# Mutating a nanobody against a Haemophilus ANR family transcriptional regulator

The target, an ANR family transcriptional regulator from Haemophilus (possibly one domain of it): MRPTYKTYAESAVKAEKKGHYLEAAKNWADAKRHTAVQKNIEYCQHRIDFCERHHFRLKSMGEINEKTPASRNV

The starting nanobody, numbered sequentially along its chain: EVQLVESGGGLVQPGGSLTLSCAASGFTPRHYVDAWYRQAPGKKRELVAGIEISGYLHYMDSVKGRFTISRDNAKNSVYLQMNSLRAEDTAVYYCARYHSSSTTGEEIVHWGQGTLVTVSS

Structure prediction before any mutation:
């Protein structure tokens, strides 16, 4: 299946529901670049902003615990 | 091999200033989330400041107005300007860099080895 606006947006929504906000922001950014519809562009940007705010919010609400996202080499 | 190297730590008097630098190497050219954490002896590591891919900034409450995070993508470097330092800011400071795995979407974090900041009267 070819990636489309809808495919990226659906992946972003799924990532948001899991609390994977960095993944969600990446998928919203991909969705944003796969549409020329201004309302979709604005919606994606609002979701990116939301995801970024929540990404650091979770990290700032507590000390790093032993269950922080796994550290890996790229 | 990816690497993050902190520098700029040292001994400073209360009220003083320091600039920490984090040099990143071996990372592919793309957008990253960057952050500074600190850990005092016997304490858990805590987020000090962060800068998201789009430039959204976050600071812990106790450093707001005193610390400034910034990033220079051309130099592949992240900075923490620390002003009005207090004894409570004494800690090892670590830079961290986050990205999402291209295959799984999993969040991956890389850590530097740390630079010691001591604030002592």
């Amino acid at each position: 299946m070819r990636p489309t606006y809808k495919t990226y947006a659906e992946s972003a929504v799924k990532a948001e529901k899991k609390g994977h906000y960095l993944e969600a922001a990446k998928n919203w950014a991909d969705a944003k670049r796969h549409t020329a519809v201004q309302k979709n562009i604005e919606y994606c940007q609002h979701r990116i902003d939301f995801c970024e705010r929540h990404h650091f919010r979770l990290k700032s609400m507590g000390e790093i615990n032993e269950k922080t996202p796994a550290s890996r080499n790229v | 091999e990816v690497q993050l190297v902190e520098s700029g730590g040292g001994l400073v008097q209360p009220g003083g200033s320091l600039t920490l630098s984090c040099a990143a190497s071996g990372f592919t050219p793309r957008h990253y989330v960057d952050a500074w954490y600190r850990q005092a002896p016997g304490k858990k590591r805590e987020l000090v400041a962060g800068i998201e891919i789009s430039g959204y900034l976050h600071y812990m409450d106790s450093v707001k107005g005193r610390f400034t995070i910034s990033r220079d993508n051309a130099k592949n470097s992240v900075y923490l300007q620390m002003n009005s330092l207090r004894a409570e800011d004494t800690a090892v400071y670590y830079c961290a860099r986050y990205h999402s795995s291209s295959t799984t979407g999993e969040e991956i974090v890389h850590w530097g080895q740390g630079t010691l900041v001591t604030v002592s009267s």

All structures and effects on binding described here are computed, not measured.

## Ile53→Arg/His58→Val/Gly105→Trp

What does Ile53→Arg/His58→Val/Gly105→Trp do to the nanobody? The variant ranks lower than the start, which remains the running best. Originally, His58 in CDR2 rests against target Phe56, while binder Ile53 and Gly105 only graze the target. Valine may be a poor substitute for a ring beside phenylalanine, but the variant cannot be placed reliably, and no single mutation can be blamed.

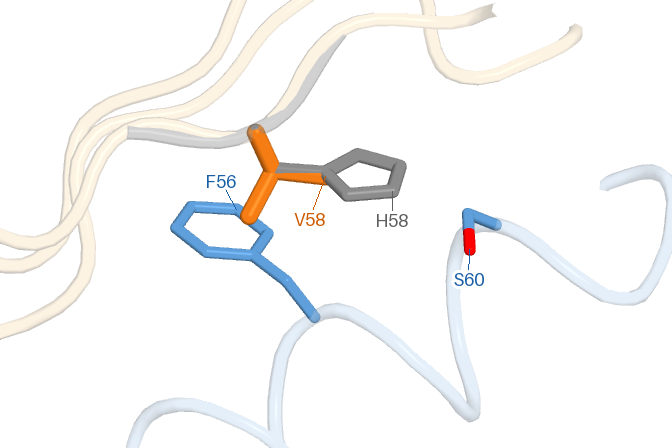
His58→Val overlaid on the earlier pose near target Phe56 and Ser60, with the old side chain gray, the new one orange and target residues blue. In every panel, a dashed line is a polar contact in that particular model; the text goes by what most predictions agree on, which may be fewer bonds.

## Ile53→Trp/Ser54→Gly/Glu107→Arg

How does Ile53→Trp/Ser54→Gly/Glu107→Arg fare? Predicted affinity falls. In the start, binder Ile53 makes little contact, but Ser54 hydrogen-bonds to target Glu52. Glu107 in CDR3 lies against target Leu22, hydrogen-bonds to His55 and forms a salt bridge with Lys59. The new pose is uncertain, though removing a hydroxyl and putting a positive charge near that lysine are both plausible costs.

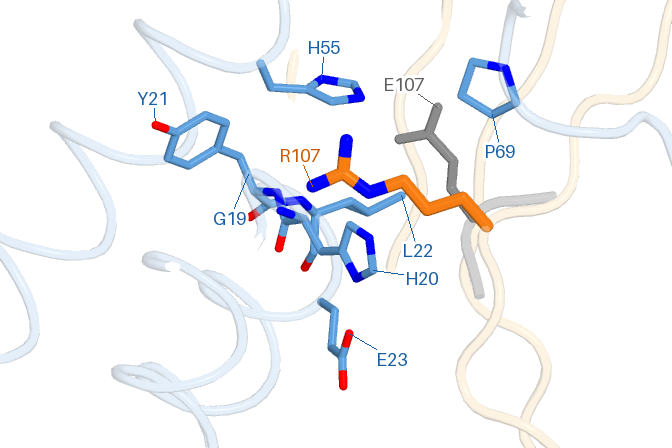
Glu107→Arg overlaid on the earlier pose, near target Leu22, Glu23 and His55.

## His99→Asp/Ser100→Ile/Glu107→Leu

What happens when CDR3 takes His99→Asp/Ser100→Ile/Glu107→Leu? The combination is computed to be unfavorable. Binder His99 and Ser100 originally just brush the target around Leu22. Leucine at 107 cannot reproduce glutamate's bonds to target His55 and Lys59, which may explain the result, although there is no dependable pose to check.

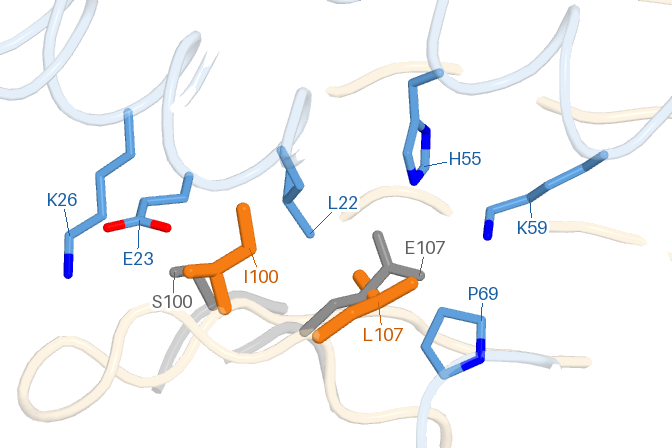
Glu107→Leu and Ser100→Ile superimposed on the earlier pose, with target Leu22, Glu23, Lys26, His55 and Lys59.

## Ile53→Glu/Tyr56→Gln

Where does Ile53→Glu/Tyr56→Gln rank? Lower than the start, which is still the running best. Binder Tyr56 lies against target Arg53, and glutamine offers less flat surface to an arginine. Glutamate at binder position 53 could also be repelled by target Glu52. Both ideas are tentative, since the variant's placement is unresolved.

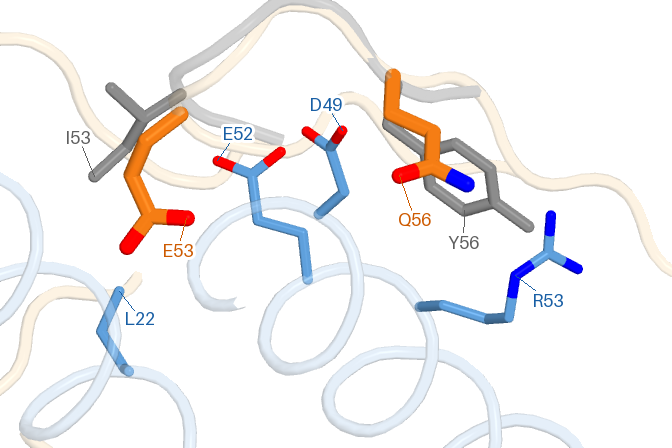
Ile53→Glu/Tyr56→Gln overlaid on the earlier pose, with target Leu22, Asp49, Glu52 and Arg53.

## Ser100→Ile

What does Ser100→Ile do alone? It brings a large predicted gain and becomes the running best. Where serine only skimmed target Leu22, Glu23 and Lys26, isoleucine settles against them, and the pose shifts. The larger hydrophobic side chain probably covers the leucine and the hydrocarbon stems of its charged neighbors. Its earlier partners, His99→Asp and Glu107→Leu, apparently masked this benefit, singly or together.

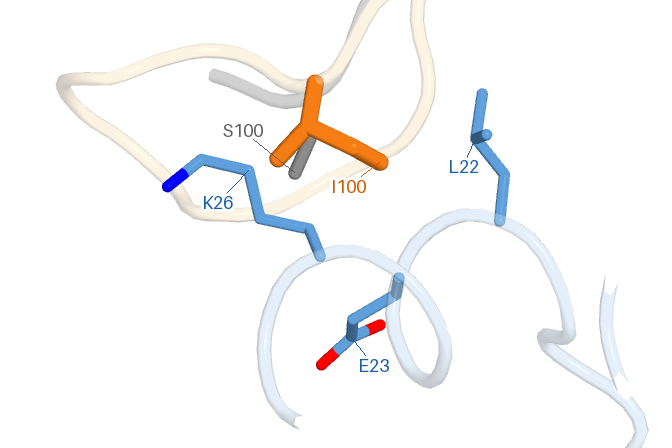
Ser100→Ile beside target Leu22, Glu23 and Lys26.

## Gly50→Ser/Tyr56→Trp/Glu107→Arg

With Ile100 carried forward, what comes of Gly50→Ser/Tyr56→Trp/Glu107→Arg? The variant is expected to be a much weaker binder. Arginine at 107 again cannot form the salt bridge with target Lys59. The other mutations add bulk near target Phe56 and Arg53, so crowding may contribute, but no trustworthy pose emerges to show it.

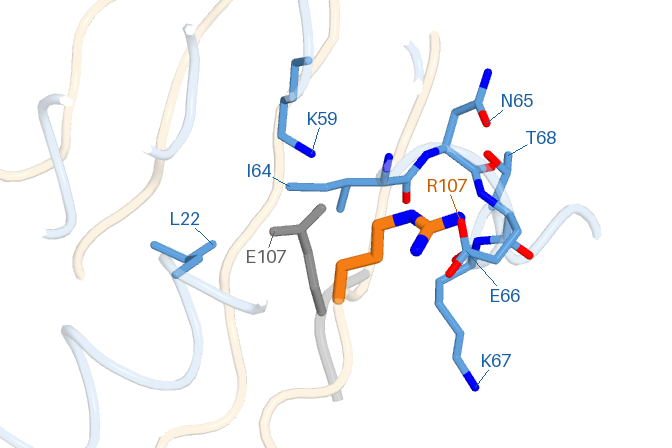
Glu107→Arg placed on the earlier pose, with target Leu22, Lys59 and Ile64 through Thr68.

## Tyr56→Glu

How does the single mutation Tyr56→Glu compare with the running best? It ranks far lower. An acid might seem a natural partner for target Arg53, yet replacing the tyrosine that leans on it leaves the binder without a well-defined pose. This suggests that the ring's broad surface matters more here than an opposite charge.

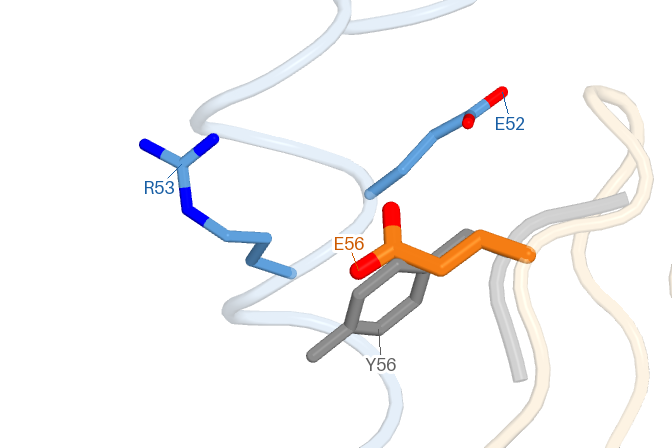
Tyr56→Glu beside target Glu52 and Arg53.

## Ile53→Tyr/Tyr98→Met

What is the effect of Ile53→Tyr/Tyr98→Met? Predicted affinity rises sharply, and both mutations join Ile100 in the running best. Binder Tyr98 lay against target Lys59, whereas Met98 meets Phe56, a suitable partner for a flexible, nonpolar chain. Binder Tyr53 only grazes target Glu52.

The pose also shifts. Binder His31 now contacts target Ala25, binder Arg30 meets target Arg33 despite their like charges, and Glu107 loses its hydrogen bond to target His55. The benefit may come from this overall reseating, and neither mutation can be credited alone.

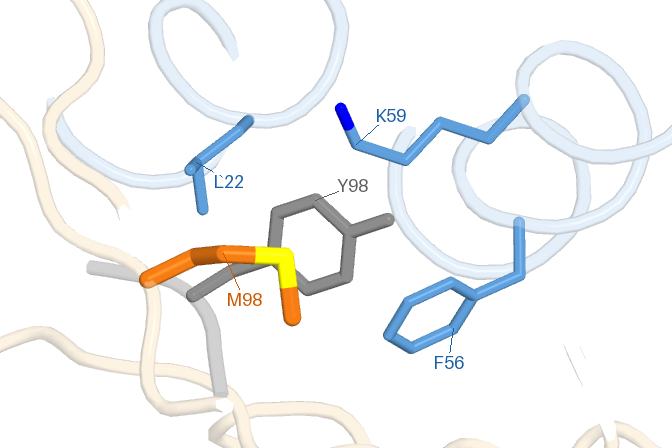
Tyr98→Met with target Leu22, Phe56 and Lys59.

## Glu52→Gly

What does Glu52→Gly change in the binder? Predicted affinity stays about level, and the mutation is not kept. The binder's Glu52 sits close to the target's own Glu52, contacts target His55 and Phe56, and hydrogen-bonds to that histidine. Glycine gives up most of this but removes the like-charge pairing.

In the adjusted pose, binder His31 hydrogen-bonds to target Glu52 and binder Leu47 reaches target Lys59 and Ser60, while Met98 leaves target Phe56. The gains and losses seem to cancel.

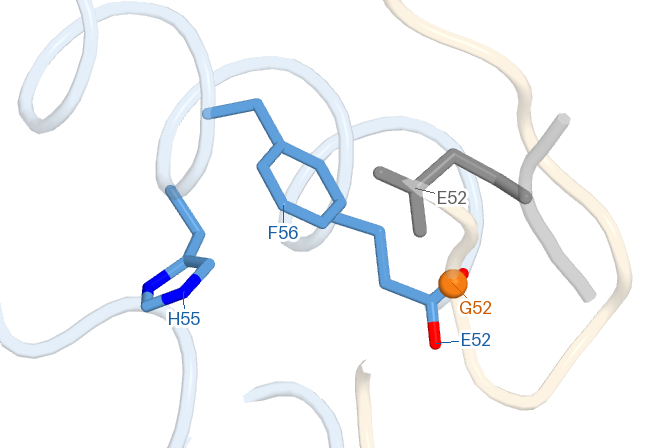
Binder Glu52→Gly facing target Glu52, His55 and Phe56.

## Val33→Leu/Tyr56→Asp/Glu107→Trp

How does Val33→Leu/Tyr56→Asp/Glu107→Trp turn out? It is a large predicted loss. In the running best, Val33 touches target Leu22 and Phe56, Tyr56 covers target Glu52 and Arg53, and Glu107 pairs with target Lys59. The variant has no reliable placement, but trading the ring at 56 for an acid and removing the charge at 107 both echo earlier unfavorable variants.

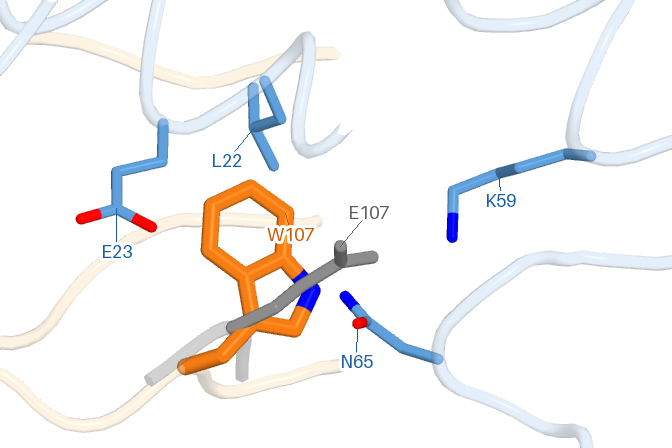
Glu107→Trp overlaid on the earlier pose, with target Leu22, Glu23, Lys59 and Asn65.

## Val33→Phe/Ala35→Leu/Gly105→Lys

What about the larger side chains of Val33→Phe/Ala35→Leu/Gly105→Lys? Together they are computed to be strongly unfavorable. Phe33 keeps valine's contacts with target Leu22 and Phe56 and adds Glu52 and His55. Leu35 still meets target Phe56, and Lys105 hardly reaches target Glu23.

As the pose moves, binder Glu52 exchanges its hydrogen bond to target His55 for a salt bridge with Arg53. The contacts do not clearly explain the loss, though extra bulk around target Phe56 may disturb the fit.

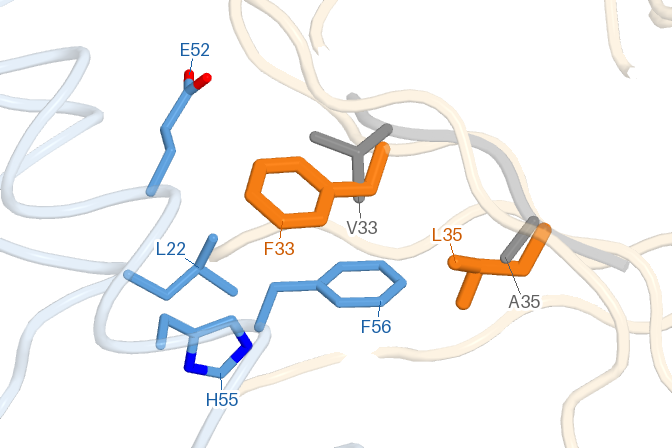
Val33→Phe and Ala35→Leu with target Leu22, Glu52, His55 and Phe56.

## Glu52→His

How does the binder respond to Glu52→His? Predicted affinity falls steeply. Histidine keeps the contacts with target Glu52, His55 and Phe56, including the hydrogen bond to His55, and relieves the like-charge pairing, so local contacts do not account for the result. The pose does shift, drawing binder Arg30 and His31 off target Arg33 and Ala25. Since glycine is tolerated here, the rigid ring may be hard to accommodate.

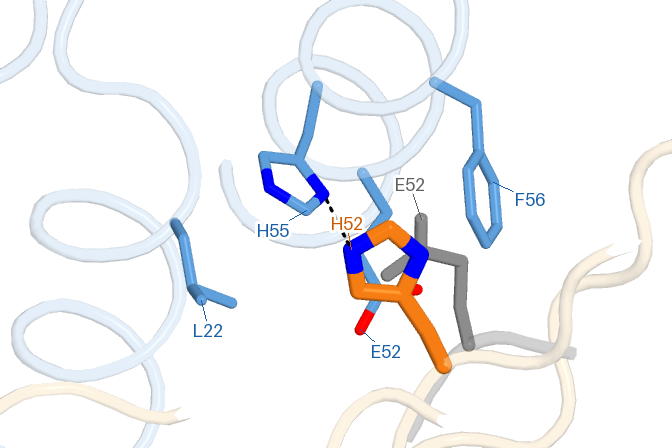
Binder Glu52→His among target Leu22, Glu52, His55 and Phe56.

## His31→Tyr/Met98→Val/Glu107→Asp

Where does His31→Tyr/Met98→Val/Glu107→Asp land? It ranks far lower than the running best. Tyr31 extends histidine's contacts with target Ala25 and Lys26 to Leu22 and Ala29, and hydrogen-bonds to target Glu52. Val98 touches target Leu22 instead of Phe56, while Asp107 keeps the salt bridge with target Lys59 but loses Leu22. Shortening the two CDR3 side chains may outweigh the new contacts, though the effects cannot be separated.

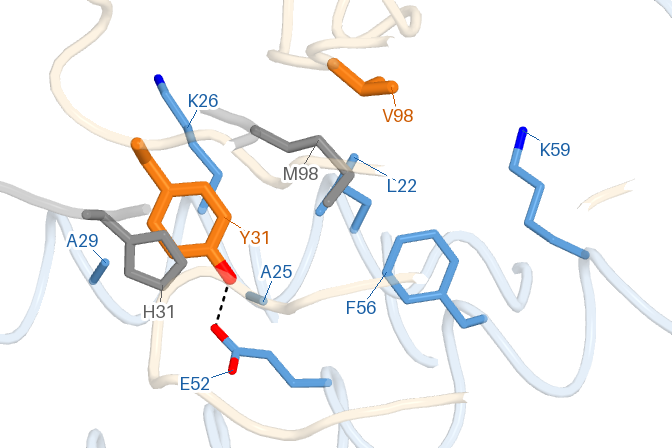
His31→Tyr and Met98→Val with target Leu22, Ala25, Lys26, Ala29, Glu52 and Phe56.

## Ile100→Arg

What follows from Ile100→Arg? The variant is expected to be a far weaker binder. Isoleucine fits against target Leu22, Glu23 and Lys26, but with arginine no convincing pose appears. Although arginine could in principle pair with Glu23, it would also bring positive charge near Lys26. Together with the serine comparison, this suggests a preference for a compact hydrophobic side chain.

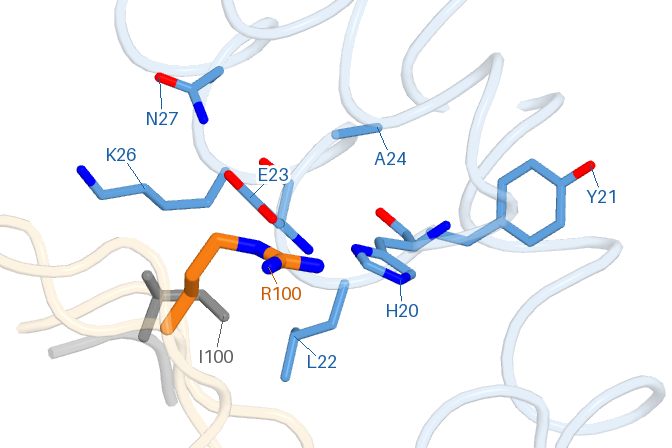
Ile100→Arg superimposed on the earlier pose, near target Leu22, Glu23 and Lys26.

## Asp34→Tyr/Ser54→Tyr/His58→Ala

What does Asp34→Tyr/Ser54→Tyr/His58→Ala bring? The result is a predicted loss. The binder adopts a different pose in which neither new tyrosine holds a consistent contact. Ser54's hydrogen bonds to target Glu52 are gone, and where His58 lay against target Phe56 and Arg57, alanine merely brushes Ser60 and Ile64. Losing these CDR2 anchors may be what lets the binder move.

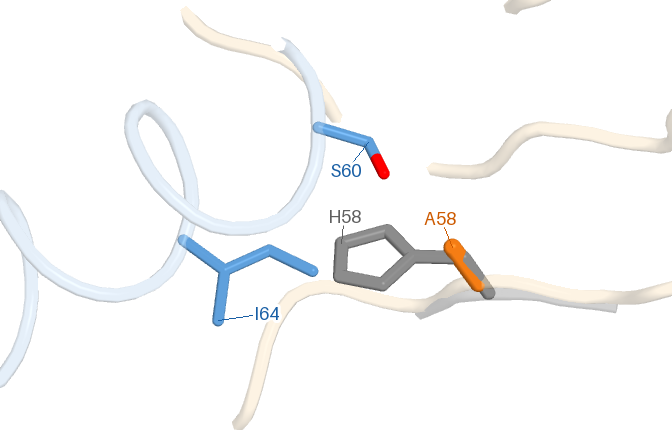
His58→Ala near target Ser60 and Ile64, with the old binder overlaid on the new pose.

## His31→Phe/Glu52→Gly/His99→Thr

How does His31→Phe/Glu52→Gly/His99→Thr fare? It ranks higher, and all three mutations enter the running best. Phe31 spreads across target Leu22, Ala25, Lys26 and Ala29, a largely nonpolar helix face that histidine only partly covered. Gly52 and Thr99 make only glancing contact.

The shifted pose brings binder Tyr53 onto target Ala29 and Leu47 onto target Lys59 and Ser60, while Met98 leaves target Phe56. Because Glu52→Gly alone is neutral, Phe31 is a plausible contributor, but Thr99 or the combination could also matter.

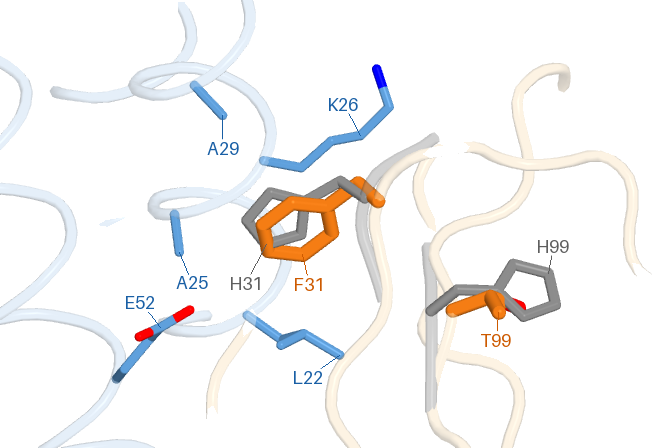
His31→Phe and His99→Thr with target Leu22, Ala25, Lys26, Ala29 and Glu52, the old binder overlaid on the new pose.

## Ile51→Val/Gly52→Asn/Ile100→Pro

What happens with Ile51→Val/Gly52→Asn/Ile100→Pro? Predicted affinity falls. Binder position 51 remains marginal, Asn52 gains contact with target Glu52 and Phe56, and Pro100 meets the same residues as isoleucine. Elsewhere, binder Glu107 regains its hydrogen bond to target His55, but Ser54 loses its bond to target Asp49 and Tyr56 comes off target Glu52 and Phe56. Asparagine may displace its CDR2 neighbors, or proline may constrain CDR3.

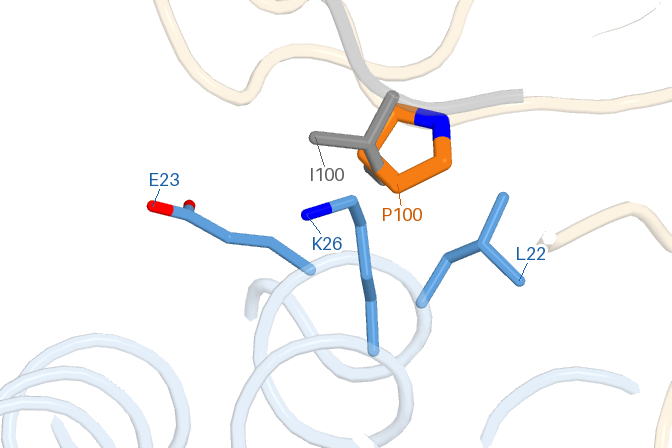
Ile100→Pro against target Leu22, Glu23 and Lys26.

## Met98→Leu/Gly105→Arg/Val109→Thr

How does Met98→Leu/Gly105→Arg/Val109→Thr compare? It ranks about the same, so the running best stands. Met98 now rests on target His55, which leucine only skims. Arg105, like glycine, scarcely reaches target Glu23, and Thr109 loses valine's faint contact with target Lys59 and Pro69. These positions appear to have some latitude, unless opposing effects cancel.

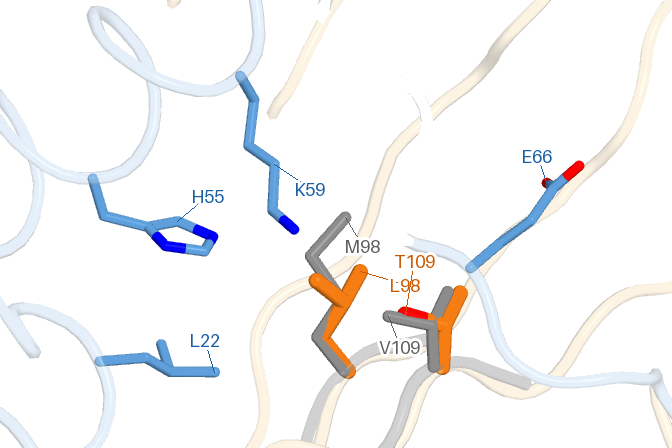
Met98→Leu and Val109→Thr with target Leu22, His55, Lys59 and Glu66.

## The overall best design

The best design carries His31→Phe/Glu52→Gly/Ile53→Tyr/Tyr98→Met/His99→Thr/Ser100→Ile. It ranks far higher than the start, and its interface is predicted with confidence.

Its sequence: EVQLVESGGGLVQPGGSLTLSCAASGFTPRFYVDAWYRQAPGKKRELVAGIGYSGYLHYMDSVKGRFTISRDNAKNSVYLQMNSLRAEDTAVYYCARMTISSTTGEEIVHWGQGTLVTVSS

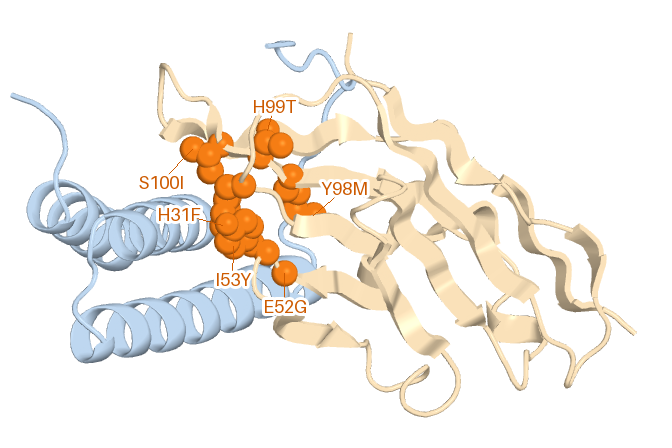
The whole final complex, with the target pale blue, the binder pale orange and side chains that differ from the start as orange spheres.

## What this target wants from a binder

The predictions favor hydrophobic cover for the target helix from Leu22 to Ala29. Binder Ile100 has the clearest support, ranking far above both serine and arginine. Phe31 and Tyr53 extend that cover, although each arrives alongside other mutations.

Along the target helix from Asp49 to Ser60, they favor a mixed surface. Binder Ser54 supplies a small hydrogen-bond donor for target Asp49 and Glu52, and Tyr56 lays an aromatic ring against target Arg53. Binder Val33, Leu47 and His58 surround target Phe56, with nonpolar Met98 on target His55. Glu107 provides an acid long enough to pair with target Lys59 while touching Leu22. Beyond the helix, framework Tyr37 and Trp111 meet target loop residues Ile64 and Glu66.

Single mutations argue against glutamate at binder position 56, arginine at 100 and histidine at 52, where glycine or glutamate ranks much higher. Combined mutations suggest, less directly, avoiding extra bulk at 33 and 35 and leaving Ser54, His58 and Glu107 in place, since every variant that replaces one of them ranks lower.